# A nanobody against ribosome-binding factor A

The nanobody covers a patch of ribosome-binding factor A from Geminocystis that joins a helix-and-loop stretch, neighboring strands and a helix near the C-terminus. This surface mixes hydrophobic side chains with charged residues and exposed backbone.

Target sequence: MANSRRVEKVSSLIKKEISQMLISGIKDDRVGAGMVSITEVEISGDLQHARVFVSIYGTSEAKKETMEGLKACTPFVRKALGQRISLRHTPEIRFIEDSSLEKGDNLINLINRITPKEDSFFEEE

Starting nanobody: QVQLVETGGGLVQPGGSLRLSCTASGFTFKYRMMTWYRQAPGKQRELVAVIAGGGGATNYTDSVRGRFTISRDNTKNMVYLQMNSLKPEDTAVYYCNVFGNNSWGQGTQVTVSS

Structure prediction before any mutation:
């Protein structure tokens, strides 16, 4: 089992890399129906399973379509993730909709949630 | 290589309307979020509006909400900004971009003046 610091580092890395894939555009018409942001990545202690929580801005139909697209693209995302990170095994990926953050957001907050954070995005420590 | 060409700017009186167009090339347009920014003299470039790749989800900065409408035509690789009820504070050079890209076109000047 990885310690809590390693789990946090791997979760942050997965969040960053998948966010970059989403910004670059996954080639699936359904994924682009809404605007996707990753709210949290929970990885198991053995680093074998990652739950990727997403918030989707859009209508109910756009959210459903986006989730269907993400499910269909999971094998591609996992393969691309394996090429970008240095783990012994690439974790299995599951996208989970996080509707707890669903609301009418202003533009700045929406963009900040979509954009992968460098650790220094906000200068406060 | 991303290329973005903005057109449709001009001089208009307060309360008037303009429709900006942006032709995009060098990437797979329909999968990417598109944006409009503007930059007034002496100010930083600011994000105005965003549209999802499929065109159904949009958002706007508060100062233009209800007055501006972003739209796209994925068959023509174009994004638009319909600007209604224009105010002097909307005076700026307007730029489109694909989200995540740091290269800019020349923009199109919008001037709202009596």
């Amino acid at each position: 089992m990885a310690n809590s610091r390693r789990v946090e580092k791997v979760s942050s890395l997965i969040k960053k890399e998948i966010s970059q894939m989403l910004i670059s555009g996954i080639k699936d018409d359904r994924v682009g129906a809404g605007m996707v942001s990753i709210t949290e990545v929970e990885i198991s202690g053995d680093l074998q399973h990652a739950r990727v929580f997403v918030s989707i801005y859009g209508t109910s139909e756009a959210k459903k379509e986006t989730m269907e697209g993400l499910k269909a693209c999971t094998p591609f995302v996992r393969k691309a993730l394996g090429q970008r990170i240095s783990l012994r095994h690439t974790p299995e990926i599951r996208f989970i909709e996080d509707s707890s953050l669903e609301k009418g957001d202003n533009l700045i907050n929406l963009i900040n949630r979509i954009t992968p954070k460098e650790d220094s995005f906000f200068e406060e420590e | 290589q991303v290329q973005l060409v903005e057109t449709g700017g001009g001089l208009v009186q307060p309360g008037g309307s303009l429709r900006l167009s942006c032709t995009a090339s060098g990437f797979t347009f329909k999968y990417r979020m598109m944006t409009w920014y503007r930059q007034a003299p002496g100010k930083q470039r600011e994000l105005v509006a965003v549209i999802a790749g499929g065109g159904g989800a949009t958002n706007y900065t508060d100062s233009v909400r209800g007055r501006f409408t972003i739209s796209r035509d994925n068959t023509k690789n174009m994004v638009y900004l319909q600007m209604n009820s224009l105010k002097p504070e909307d005076t700026a050079v307007y730029y489109c971009n694909v989200f995540g890209n740091n290269s800019w076109g020349q923009g199109t000047q919008v001037t709202v003046s009596s």

All structures and binding changes here come from a computer model that scores predicted interfaces, and none is measured. Residues are numbered sequentially along each chain, without an antibody numbering scheme. Each candidate makes one replacement in the running best, initially the starting nanobody, and is compared with it.

## 1. A52S

What does a hydroxyl at this CDR2 position do?

Result: A52S ranks far lower. Binder A52 rests against target M35, whereas the serine candidate has no reliable placement. A polar group may be poorly suited to this greasy contact.

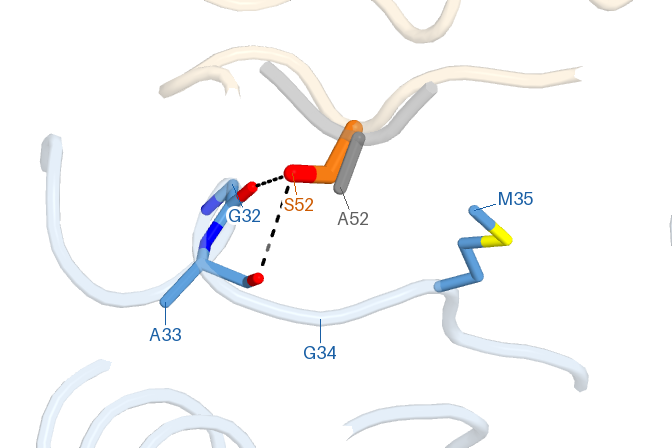
A52S near target G34 and M35, with the old side chain gray, the new one orange and target residues blue. The close-ups each come from a single predicted structure, whose polar contacts are dashed; some don't hold up in repeat predictions, and the text doesn't count them.

## 2. A57V

How does a branched side chain fare further along CDR2?

Result: A57V is computed to be strongly unfavorable. Alanine touches target M35; valine also reaches target Y57 and G58, and binder F99 gains target T115. However, hydrogen bonds from binder T58 to target Y57 and binder N59 to target D105 disappear, suggesting that the bulk displaces the loop.

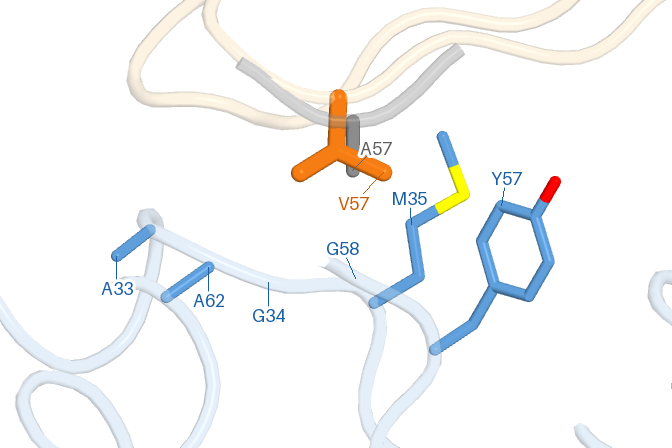
A57V beside target M35, Y57 and G58.

## 3. A57L

What about the longer leucine here?

Result: A57L is far inferior by the score. Alanine's contact with target M35 gives way to an uncertain binding arrangement. As with valine, space may be limiting.

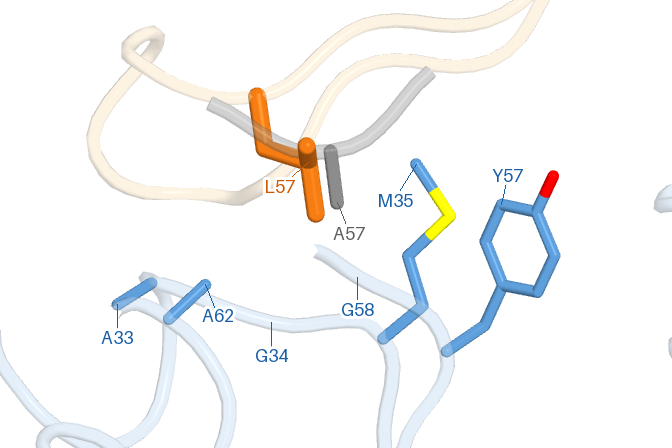
A57L with target M35, Y57 and G58.

## 4. R32L

How does a hydrophobic residue compare with this CDR1 arginine?

Result: R32L is predicted to weaken binding greatly. Binder R32 lies against target S24 and hydrogen-bonds to the backbone of target I23 and S24. Leucine's side chain cannot form such bonds, which may be why the model cannot settle on a complex.

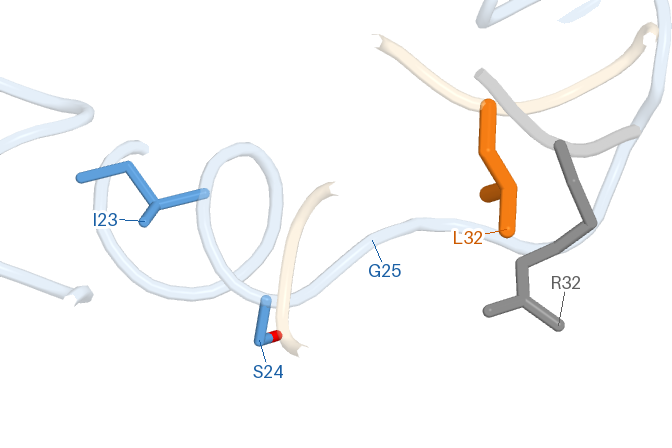
R32L near target I23, S24 and G25.

## 5. F99T

What happens when this CDR3 ring becomes threonine?

Result: F99T ranks much lower. Binder F99 nestles against target I23, I111 and I114; the threonine candidate has no dependable placement. A small polar residue probably cannot span these isoleucines.

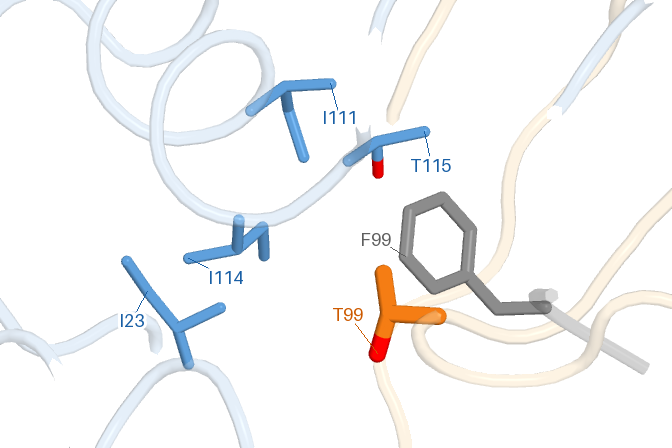
F99T with target I23, I111 and I114.

## 6. Y31T

How does threonine compare with this CDR1 tyrosine?

Result: Y31T is far inferior by the score. Binder Y31 lies along target K27, D28 and D29, while the candidate's position is uncertain. Threonine keeps a hydroxyl but likely lacks the reach to cover this loop.

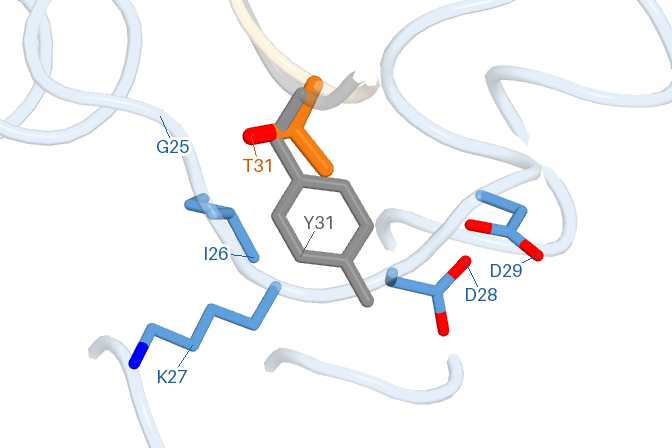
Y31T laid onto the earlier design's pose, near target K27, D28 and D29.

## 7. K30R

Does the type of positive charge at this CDR1 position matter?

Result: K30R is computed to be favorable and becomes the running best. Both lysine and arginine form a salt bridge with target D29. Arginine's flat guanidinium group may meet the carboxylate with better geometry, though the contacts alone do not explain the gain.

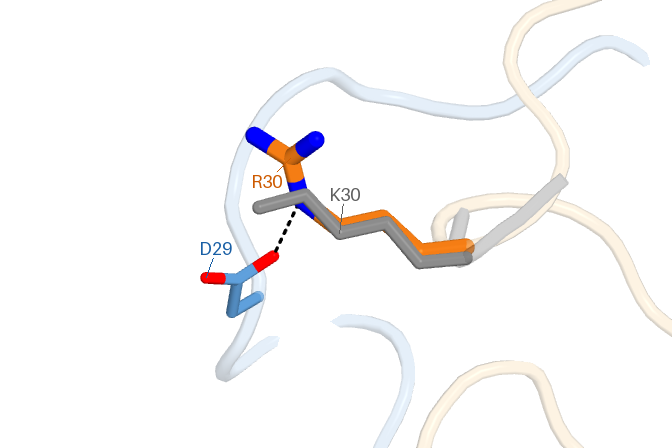
K30R beside target D29.

## 8. T58N

What does an amide do at this CDR2 position?

Result: T58N ranks far lower. The backbone of binder T58 hydrogen-bonds to target Y57. Asparagine loses that bond and only grazes target M35 and Y57, although binder A52 gains target G34. Threonine's branched shape may help position the backbone.

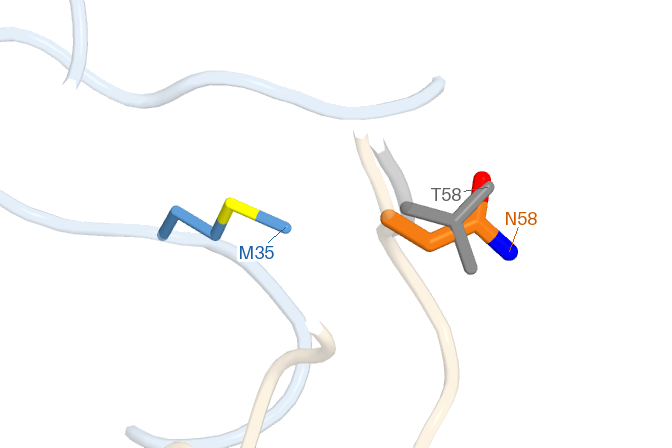
T58N near target M35.

## 9. Y31F

What happens when the CDR1 tyrosine loses only its hydroxyl?

Result: Y31F is predicted to weaken binding sharply. In the running best, binder Y31 touches target G25, K27, D28 and D29; phenylalanine yields no trustworthy complex. Ring and hydroxyl together seem to matter, though the contacts reveal no specific role for the hydroxyl.

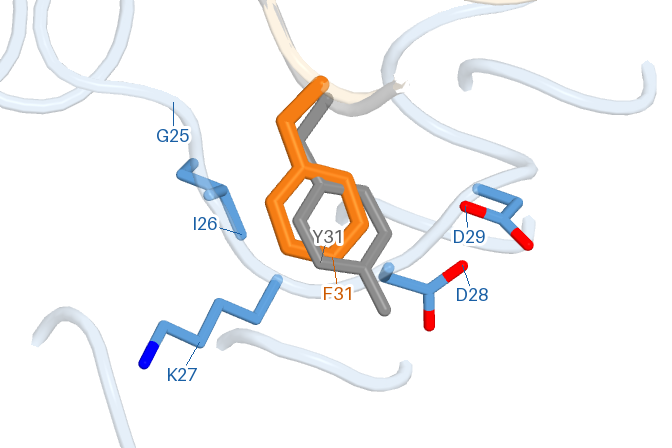
Y31F with target G25, K27, D28 and D29.

## 10. Y31D

How does a negative charge fare here?

Result: Y31D is computed to be highly unfavorable. Tyrosine's contacts with the target loop give way to an unresolved placement. Aspartate could be repelled by target D28 and D29, but the neutral replacements also rank far lower, so losing tyrosine itself is the simpler explanation.

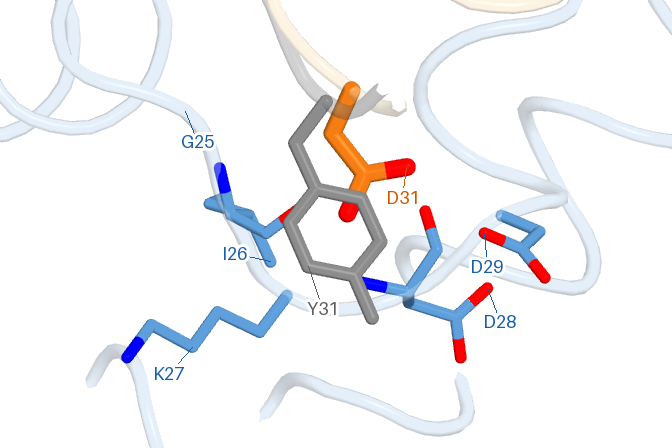
Y31D laid onto the earlier design's pose, near target K27, D28 and D29.

## 11. V50L

What does a larger hydrophobic residue do at the start of CDR2?

Result: V50L is much inferior by the score. Binder V50 touches target M35, L107 and I111. Leucine keeps these and adds target L110, but the hydrogen bond from binder T58 to target Y57 is lost. As with A57V, extra bulk may shift a neighboring polar contact.

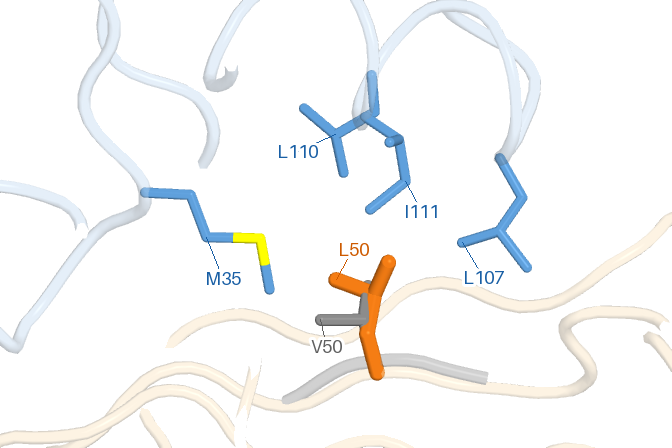
V50L among target M35, L107, L110 and I111.

## 12. M33F

How does an aromatic ring compare with this CDR1 methionine?

Result: M33F ranks far lower. Binder M33 fits against target M35 and I114, whereas the phenylalanine candidate cannot be placed reliably. A flexible chain may fit where a rigid ring does not.

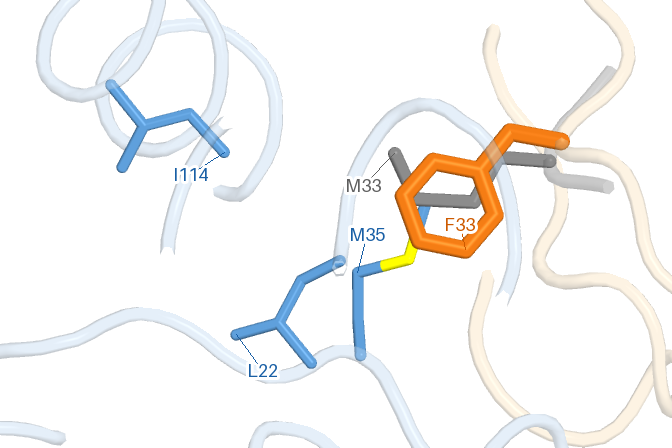
M33F near target L22, M35 and I114.

## 13. R30N

What happens when binder position 30 becomes neutral?

Result: R30N is predicted to weaken binding greatly. The salt bridge with target D29 shrinks to a glancing contact, although binder Y31 gains target I26. Both lysine and arginine make the bridge, so length and positive charge appear important.

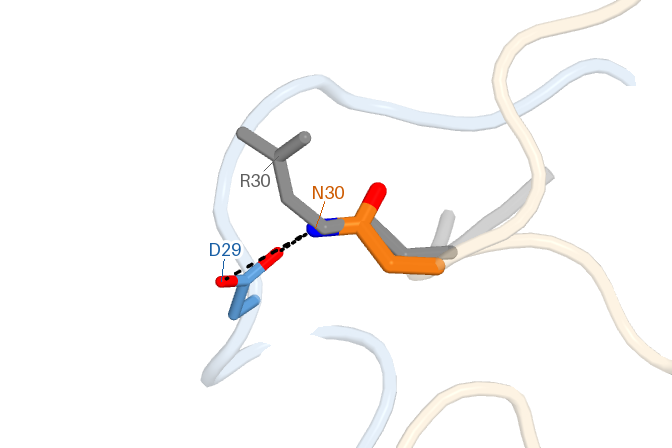
R30N beside target D29.

## 14. A57G

What does removing this CDR2 methyl group do?

Result: A57G is computed to be strongly unfavorable. Glycine has no side chain to offer target M35, and the complex becomes uncertain. Taken with valine and leucine, this suggests that alanine supplies contact without crowding.

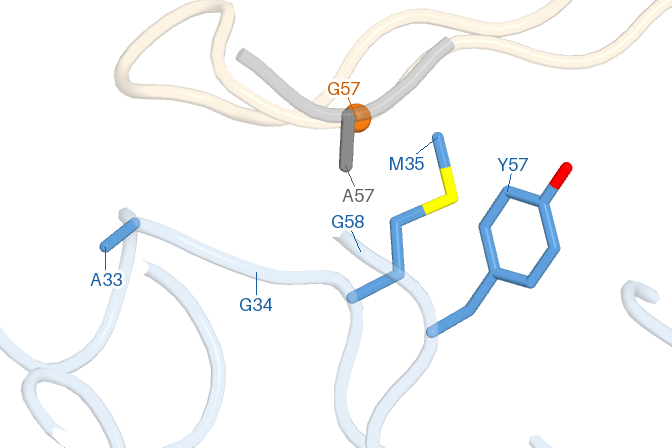
A57G with target M35, Y57 and G58.

## 15. G53Q

What does a polar side chain do in place of this CDR2 glycine?

Result: G53Q is superior by the score and joins K30R in the running best. Glycine only brushes target G32, while glutamine rests against it. The fuller contact plausibly outweighs binder Y31 losing touch with target D28.

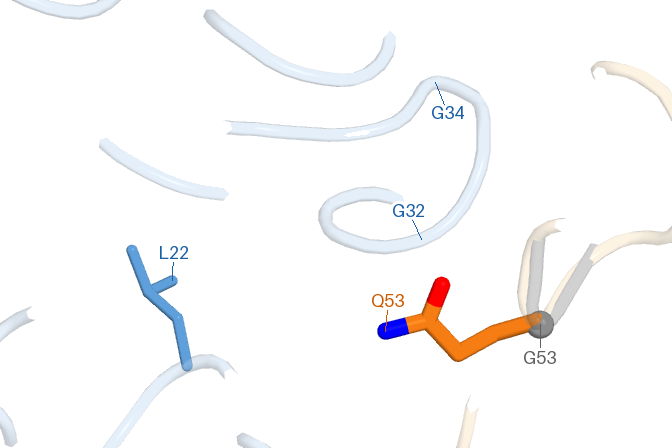
G53Q near target L22, G32 and G34.

## 16. R32N

How does a shorter polar residue compare with the arginine at binder position 32?

Result: R32N ranks much lower. In the running best, arginine hydrogen-bonds to the backbone of target I23 and touches target S24; asparagine gives no reliable complex. Since leucine also fares poorly, arginine's reach, hydrogen bonding and charge may matter in combination.

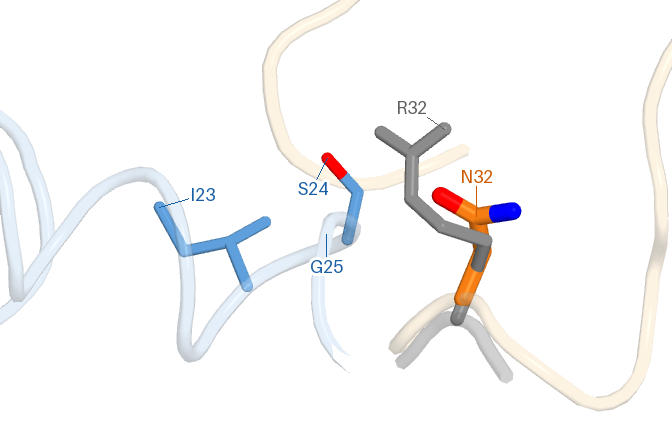
R32N near target I23, S24 and G25.

## The resulting design

The overall best carries K30R and G53Q. It ranks far higher than the starting nanobody, and its interface is predicted with confidence.

Final nanobody: QVQLVETGGGLVQPGGSLRLSCTASGFTFRYRMMTWYRQAPGKQRELVAVIAQGGGATNYTDSVRGRFTISRDNTKNMVYLQMNSLKPEDTAVYYCNVFGNNSWGQGTQVTVSS

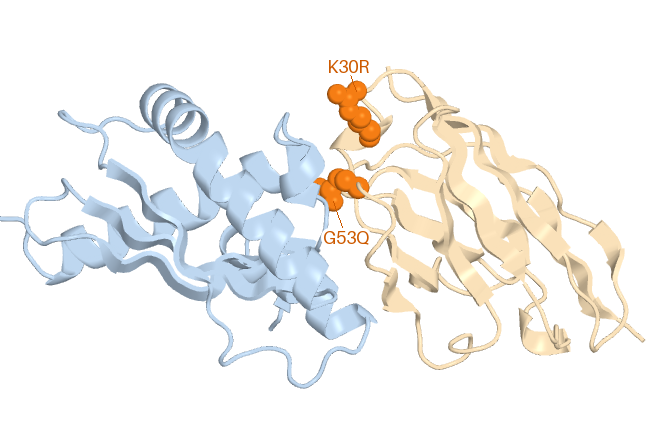
The whole final complex, with the target pale blue, the binder pale orange and the K30R and G53Q side chains as orange spheres.

## What this target wants from a binder

The predictions favor closely fitted hydrophobic side chains over target M35 and the nearby helices. Binder A52 and A57 suit M35 by being small and nonpolar, V50 spans target M35, L107 and I111, and flexible M33 reaches target M35 and I114. Binder F99 supplies a broad ring for target I23, I111 and I114. Framework L47, never varied, also covers target L107 and I111.

Around that core, the predictions favor arginine at binder position 30 for target D29, tyrosine at 31 against target K27, arginine at 32 for the backbone of target I23, and glutamine at 53 against target G32. The modelled interface also keeps hydrogen bonds from binder G54, T58 and N59 to target G32, Y57 and D105, respectively.

The predictions argue against adding bulk at binder positions 33, 50 or 57, using serine at 52 or glycine at 57, shortening the side chains at 30, 31, 32 or 99, and putting asparagine at 58. Extra contacts are a poor guide here: every candidate that loses the hydrogen bond from binder position 58 ranks far lower, despite touching more elsewhere.